# Mutating a minibinder against an OsmC family peroxiredoxin

The target was an OsmC family peroxiredoxin from Burkholderiales, possibly a single domain of the protein. Its site was a largely hydrophobic helical surface, bordered by strands and several charged side chains.

Target sequence: MRPLELLEIALAACIRMSIDMATERAGATPPAVTVRVTIDRQDHETGFDVSLHFATAPSPAHEALAHEAVRTSPVARTLGKPVAIRPAAIVTT

The starting design was a helical minibinder of 92 residues: SEEVSPETLEKVVEAMKEIVEMIVEFYGPKTVEEFVEVLEEKNPGMVEQLKKELGEHEVEKAFKMAELAFEAIKKGIDFEELVEQIAEVLES

Structure prediction before any mutation:
Amino acid sequence: MRPLELLEIALAACIRMSIDMATERAGATPPAVTVRVTIDRQDHETGFDVSLHFATAPSPAHEALAHEAVRTSPVARTLGKPVAIRPAAIVTT
Amino acid sequence: SEEVSPETLEKVVEAMKEIVEMIVEFYGPKTVEEFVEVLEEKNPGMVEQLKKELGEHEVEKAFKMAELAFEAIKKGIDFEELVEQIAEVLES
């Protein structure tokens, strides 16, 4: 495995837990979610793409909660650059 | 994607450290074993999926990096030292 892929996985696990903390604070019980992070090296900058894969379609409230947790996460704050937060991808089996 | 610049590594390590600090504050794990349990509990199915995609060795490296961040917070290990430790795991 390449070092960058390993870091993507570590960040995904951390962001997943940030979502859990946000949902616990709100007293919510959203569908199971899987977080994927892609670190995108473009020329002279690094981008972070985060996608949320819900087991079943989340309610608008659950979706908003997860999106806000990602937007305000330490990833966005610490990296000194806004995380590009795209609309949640709804993935159903 | 092929290599990690020192700048990118430092940013990722800082983000990991801050998230681990939040986990410790919110869930209160006191040992590395408890911390790993929290990681697995909050990311169900992650270990199996990662083993399929990457193999057990790489999964061990991913958990080792999170454990190093946890230990750094508990013992007050210097940030530069943490970055070096994680870099060694990535190369192992």
């Amino acid at each position: 495995m390449r070092p960058l892929e390993l870091l993507e996985i570590a960040l995904a696990a951390c962001i997943r837990m940030s979502i859990d903390m946000a949902t616990e604070r709100a007293g919510a019980t959203p569908p199971a979610v899987t977080v994927r992070v892609t670190i995108d090296r473009q020329d002279h900058e690094t981008g972070f793409d985060v996608s949320l894969h819900f087991a079943t379609a989340p309610s608008p409230a659950h979706e908003a909660l997860a999106h806000e947790a990602v937007r305000t996460s330490p990833v966005a704050r610490t990296l000194g650059k806004p995380v590009a937060i795209r609309p949640a991808a709804i993935v159903t089996t | 994607s092929e290599e990690v610049s020192p700048e990118t590594l430092e940013k990722v390590v800082e983000a990991m450290k801050e998230i681990v600090e939040m986990i410790v504050e919110f869930y209160g794990p006191k040992t590395v074993e408890e911390f790993v349990e929290v990681l697995e509990e909050k990311n169900p199915g992650m270990v199996e999926q990662l083993k399929k995609e990457l193999g057990e060795h790489e999964v061990e490296k991913a958990f080792k990096m999170a454990e190093l961040a946890f230990e750094a917070i508990k013992k007050g290990i210097d940030f530069e030292e943490l970055v070096e430790q994680i870099a060694e795991v990535l190369e192992s």

All structures and binding effects described here were computed, and none was measured. Each variant carried one new binder mutation and was compared with the incumbent, the best design up to that point.

## 1. Lysine 42 to glycine

Lys42 lay in the binder's second helix, with no assignable partners because the starting design could not be placed reliably on the target. Glycine ranked worse and was dropped. No dependable complex emerged to explain this, although glycine may have loosened the helix.

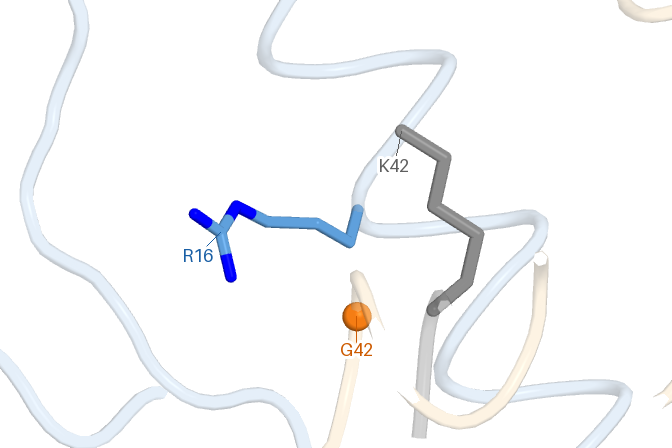
Lysine 42 to glycine near target Arg16, with the old binder overlaid on the new pose, the old side chain gray, the new residue orange and the target blue. Only one of the repeated predictions is pictured each time, with dashes for its possible hydrogen bonds; some don't hold up in repeat predictions, and the text doesn't count them.

## 2. Alanine 15 to leucine

Ala15, in the binder's first helix, likewise had no defined contacts. Enlarging it to leucine was predicted to impair binding, so alanine stayed. The placement remained uncertain, leaving crowding by the larger side chain as only a guess.

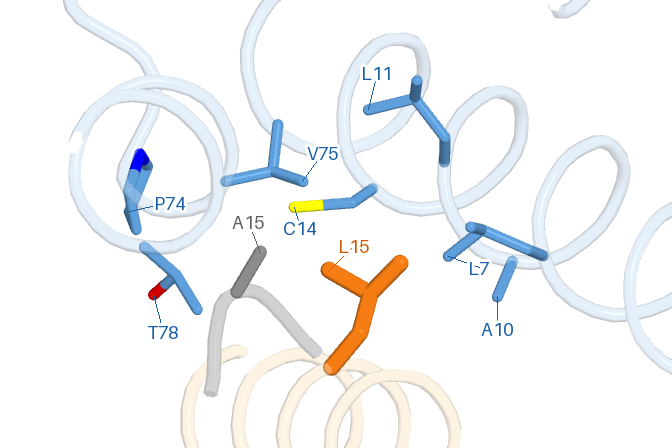
Alanine 15 to leucine among target Leu7, Leu11, Cys14, Val75 and Thr78.

## 3. Glutamine 49 to asparagine

This mutation shortened an amide side chain in the binder's third helix, whose partners were also unknown. The variant came out behind in the prediction and was set aside. Neither design was positioned well enough for contacts to explain why.

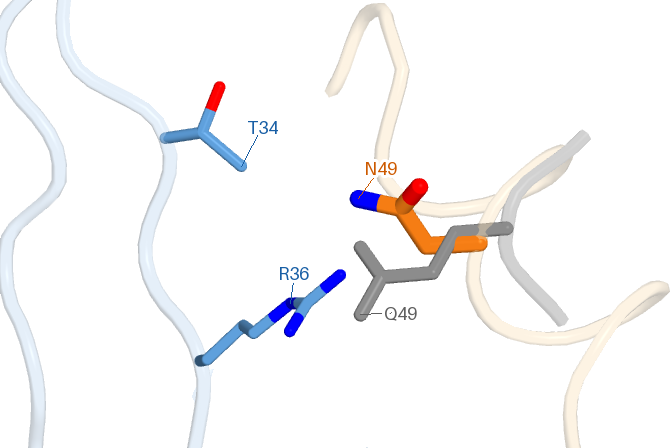
Glutamine 49 to asparagine near target Thr34 and Arg36, with the old binder overlaid on the new pose.

## 4. Leucine 50 to lysine

One position along, a charged side chain replaced the binder's hydrophobic Leu50, again with no known contacts to go on. Predicted affinity was essentially unchanged, and the starting design remained the incumbent. With the binding mode still unresolved, this said little about the position.

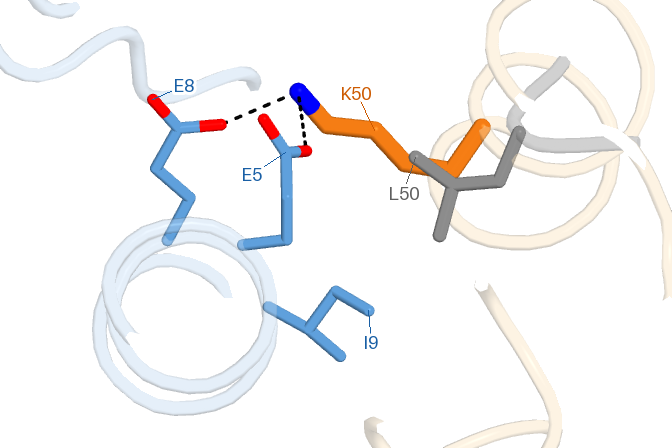
Leucine 50 to lysine near target Glu5, Glu8 and Ile9, with the old binder overlaid on the new pose.

## 5. Isoleucine 19 to glutamine

Ile19, a branched hydrophobic residue in the binder's first helix with no established partners, was exchanged for a polar amide. The variant ranked far better and became the incumbent.

The binder now had a defined pose, in which Gln19 lay against target Cys14 and Pro74 and hydrogen-bonded to Ser18. Hydrophobic surfaces can fit together in many ways, whereas a hydrogen bond needs a particular geometry, so the amide probably helped select one arrangement.

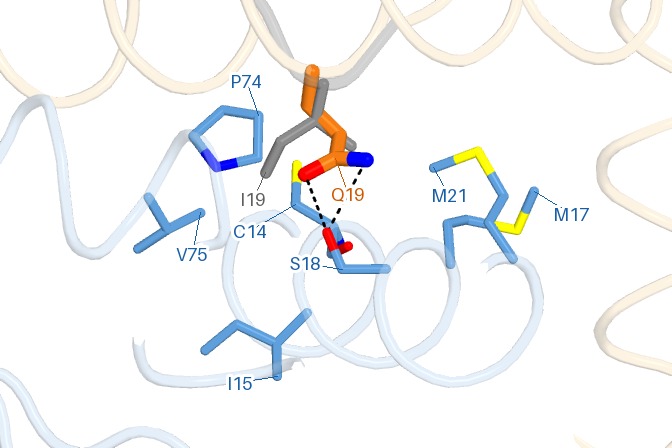
Isoleucine 19 to glutamine among target Cys14, Met17, Ser18 and Pro74.

## 6. Glutamine 19 to leucine

Leucine offered similar bulk in place of the glutamine that touched target Cys14, Ser18 and Pro74. Predicted affinity decreased, and glutamine was retained.

Leu19 met target Ala13 and Cys14 without the hydrogen bond, and the binder shifted. Its Val12 reached target Leu6, among other new contacts, while its Val4 and Leu9 left target Leu7. This suggested that the amide had been holding the helix in register.

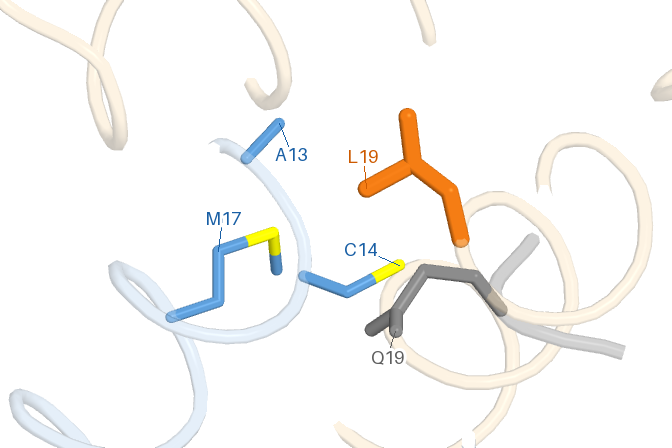
Glutamine 19 to leucine near target Ala13, Cys14 and Met17, with the old binder overlaid on the new pose.

## 7. Alanine 66 to phenylalanine

Ala66, in the binder's fourth helix, made no consistent contact with the target. Phenylalanine there was predicted to improve binding and was carried forward.

The ring settled against target Ala10, Ala13 and Cys14, and binder Glu18 picked up target Pro74. Such small side chains leave room on a helix face, and the ring probably filled hydrophobic space that alanine could not reach.

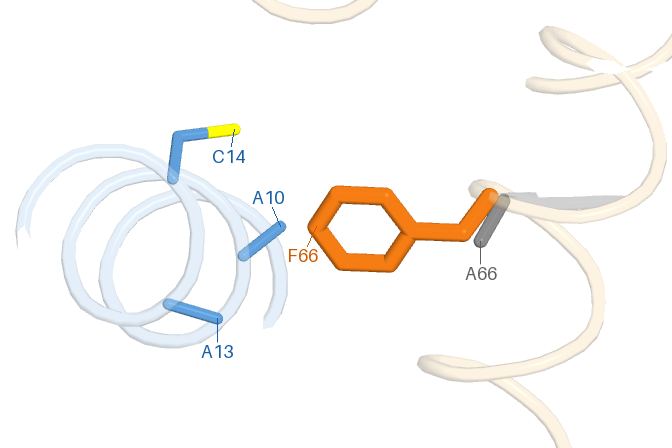
Alanine 66 to phenylalanine beside target Ala10, Ala13 and Cys14.

## 8. Lysine 42 to aspartate

In the incumbent, Lys42 rested on target Met17 and formed a salt bridge with Glu24. The aspartate variant came out far behind in the prediction, so lysine stayed.

The salt bridge was gone, and Asp42 sat against the similarly charged target Asp20. Losing an attraction and adding a repulsion probably outweighed the new contacts from binder Phe35 and Leu39 to target Met17, and from binder Asn43 to target Arg16.

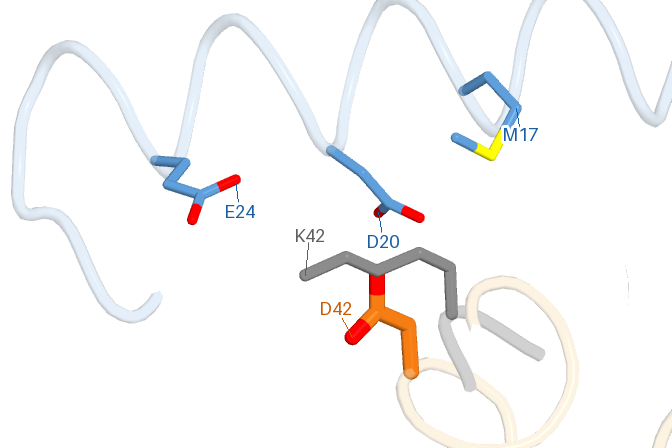
Lysine 42 to aspartate near target Met17, Asp20 and Glu24.

## 9. Phenylalanine 26 to lysine

Late in the binder's first helix, Phe26 touched target Met21, Glu24 and Arg25. With lysine in its place, predicted affinity increased, making this the new incumbent.

Lys26 kept only the Met21 contact. Elsewhere, binder Thr8, Lys11 and Val12 gained target Ile39, Val83 and Phe48, respectively, while a few contacts lapsed, including binder Glu18 with target Pro74. The benefit may have come from this repacking, or from a positive charge near the target's acidic patch, although Lys26 showed no salt bridge.

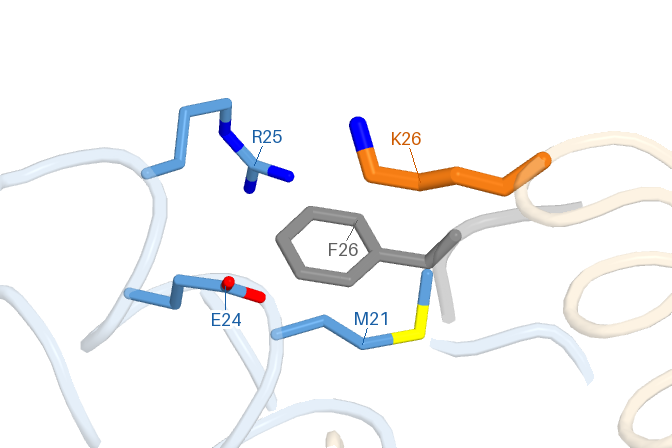
Phenylalanine 26 to lysine beside target Met21, Glu24 and Arg25.

## 10. Glutamate 14 to alanine

Glu14, in the binder's first helix, leaned on target Thr78. Trimming it to alanine left the prediction about level, and the incumbent stood.

Ala14 only grazed Thr78, but binder Glu18 now reached that threonine, perhaps compensating. Binder Lys11 also lost target Val83 at no evident cost. The glutamate appeared dispensable.

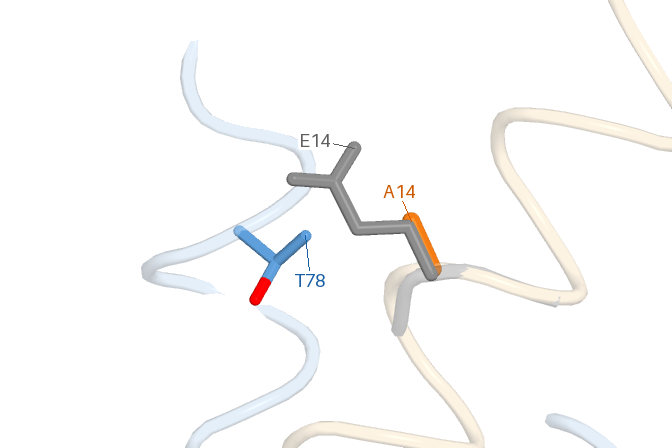
Glutamate 14 to alanine beside target Thr78.

## 11. Leucine 90 to proline

Leu90, in the binder's fifth helix, covered target Pro3, Leu6 and Leu7. Proline was predicted to impair binding severely and was not kept.

Pro90 had no persistent partner, and binder Lys11 and Ile23 lost target Val83 and Met21, respectively. Uncovering the hydrophobic patch was a likely cause, and proline, which lacks a backbone amide hydrogen, may also have distorted the helix end.

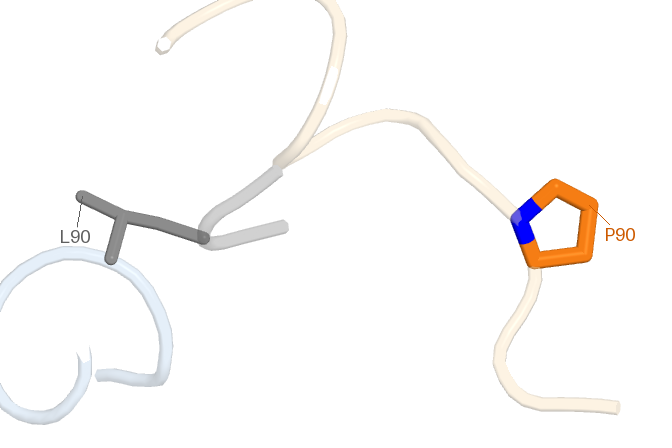
Leucine 90 to proline, with the old binder overlaid on the new pose and no target residue near enough to draw.

## 12. Glutamine 19 to valine

By now the binder's Gln19 touched target Met17 as well as Cys14 and Pro74, and still hydrogen-bonded to Ser18. Valine ranked far worse, leaving the incumbent in place.

Val19 contacted target Ala10, Ala13, Cys14 and Met17 in a displaced pose. Binder Val4 left target Leu4 and Leu7, and binder Thr8 left target Ile39. As with leucine, nonpolar packing apparently could not replace the hydrogen bond.

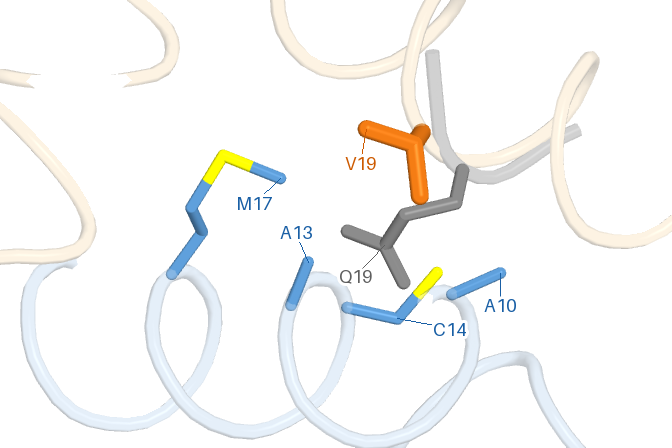
Glutamine 19 to valine among target Ala10, Ala13, Cys14 and Met17, with the old binder overlaid on the new pose.

## 13. Glutamate 7 to methionine

Early in the binder's first helix, Glu7 just brushed target Thr46. The methionine variant ranked about the same and was not adopted.

Met7 reached target His44 and Glu45, while binder Lys11 and Ile23 lost their respective contacts with target Val83 and Met21. The changes may have cancelled, or packing at this edge may have been worth little.

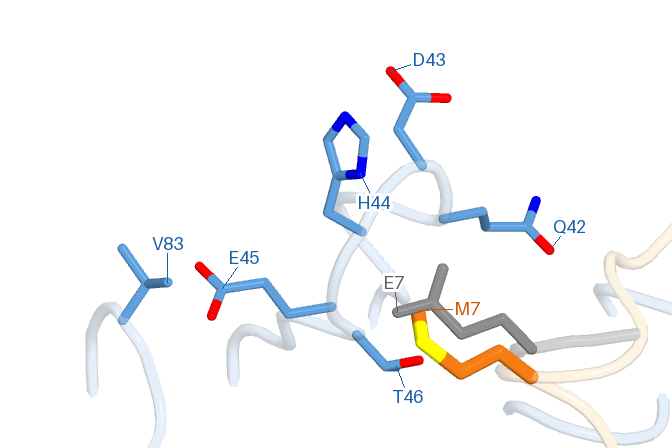
Glutamate 7 to methionine near target His44, Glu45, Thr46 and Val83.

## 14. Glutamine 19 to methionine

Methionine is unbranched and about as long as the glutamine that engaged target Cys14, Met17, Ser18 and Pro74. Predicted affinity decreased sharply with this exchange, so glutamine remained.

Met19 lay on target Ala13 and Cys14, and the binder moved again, giving up the Val4 and Thr8 contacts also lost with valine. Since similar reach and flexibility were insufficient, the amide itself seemed to be what mattered.

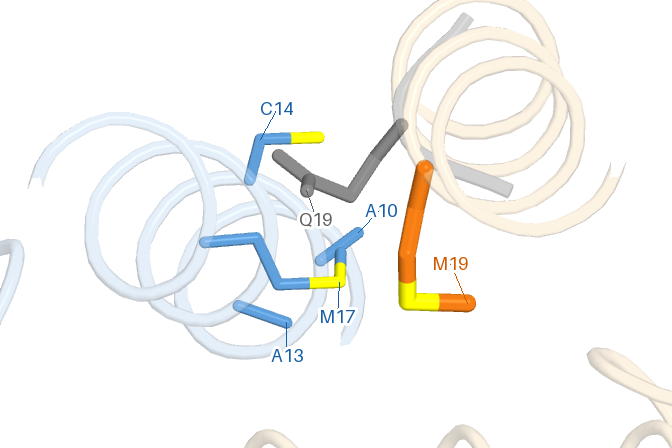
Glutamine 19 to methionine among target Ala10, Ala13, Cys14 and Met17, with the old binder overlaid on the new pose.

## 15. Methionine 65 to aspartate

Met65, in the binder's fourth helix, rested against target Leu6. Aspartate came out far behind in the prediction and was discarded.

The binder could no longer be placed reliably, so there were no new contacts to interpret. A carboxylate would plausibly be costly to bury against leucine, and aspartate also supports helices less well than methionine.

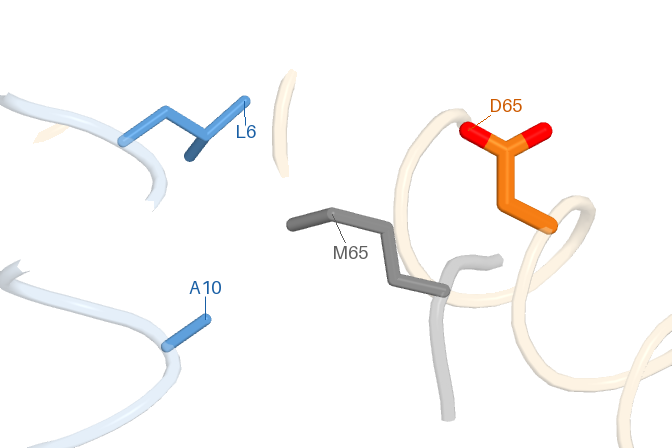
Methionine 65 to aspartate near target Leu6 and Ala10, with the variant overlaid on the earlier design's pose.

## 16. Isoleucine 23 to alanine

One turn beyond Gln19, the binder's Ile23 spanned target Met17 and Met21. Alanine ranked far worse, and isoleucine was kept.

Ala23 reached only Met21. Two hydrogen bonds also disappeared, from binder Tyr27 to target Glu24 and from the binder's Gly45 backbone to target Asp20. Isoleucine's bulk probably both covered the methionines and supported the polar contacts nearby.

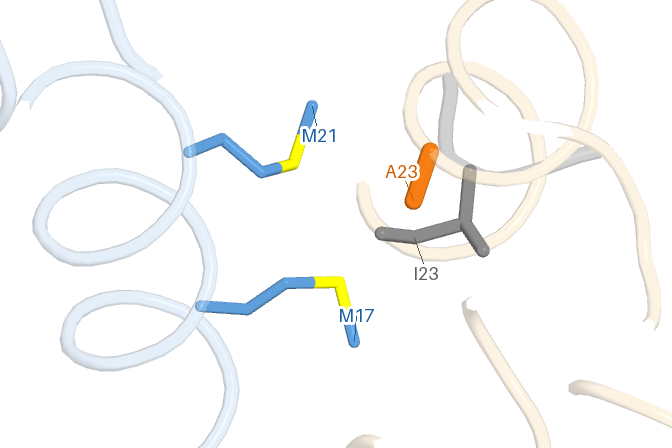
Isoleucine 23 to alanine beside target Met17 and Met21.

## The best design and what the predictions favor

The best design was variant 9, which combined isoleucine 19 to glutamine, alanine 66 to phenylalanine and phenylalanine 26 to lysine. It ranked far better than the start and had a confidently predicted interface.

Final sequence: SEEVSPETLEKVVEAMKEQVEMIVEKYGPKTVEEFVEVLEEKNPGMVEQLKKELGEHEVEKAFKMFELAFEAIKKGIDFEELVEQIAEVLES

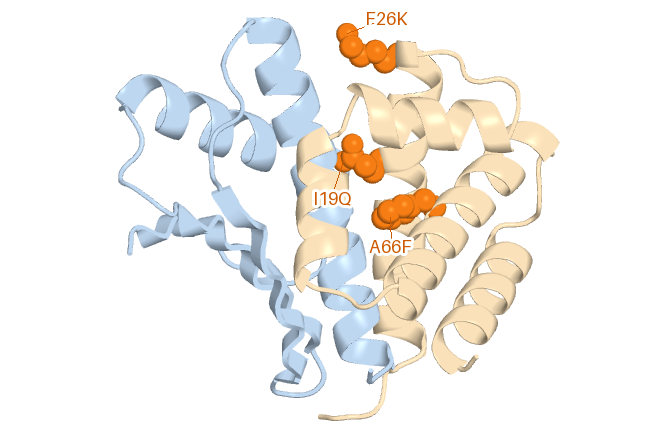
The whole final complex, with the target pale blue, the binder pale orange and the side chains that differ from the start as orange spheres.

The predictions favored a hydrophobic interface built around a polar anchor, with binder Gln19 hydrogen-bonded to target Ser18. Around it they favored substantial nonpolar side chains: Ile23 on the target's Met17 and Met21, Phe66 over its Ala10, Ala13 and Cys14, Met65 on its Leu6, and Leu90 across its Pro3, Leu6 and Leu7.

Near the target's Asp20 and Glu24, lysine was preferred at binder position 42, where it made a salt bridge, and at position 26, where it outranked phenylalanine. Small Ala15, which faced target Val75, Thr78 and Leu79 in the final model, and Gln49, which hydrogen-bonded to the target's Val35 backbone, also seemed worth keeping, though both were tested only before a pose was defined. Binder positions 7 and 14 each tolerated the one mutation tried.

The predictions argued against acidic residues at binder positions 42 and 65, trimming position 23, proline at position 90, and a hydrophobic residue at position 19, where isoleucine, leucine, valine and methionine all ranked below glutamine.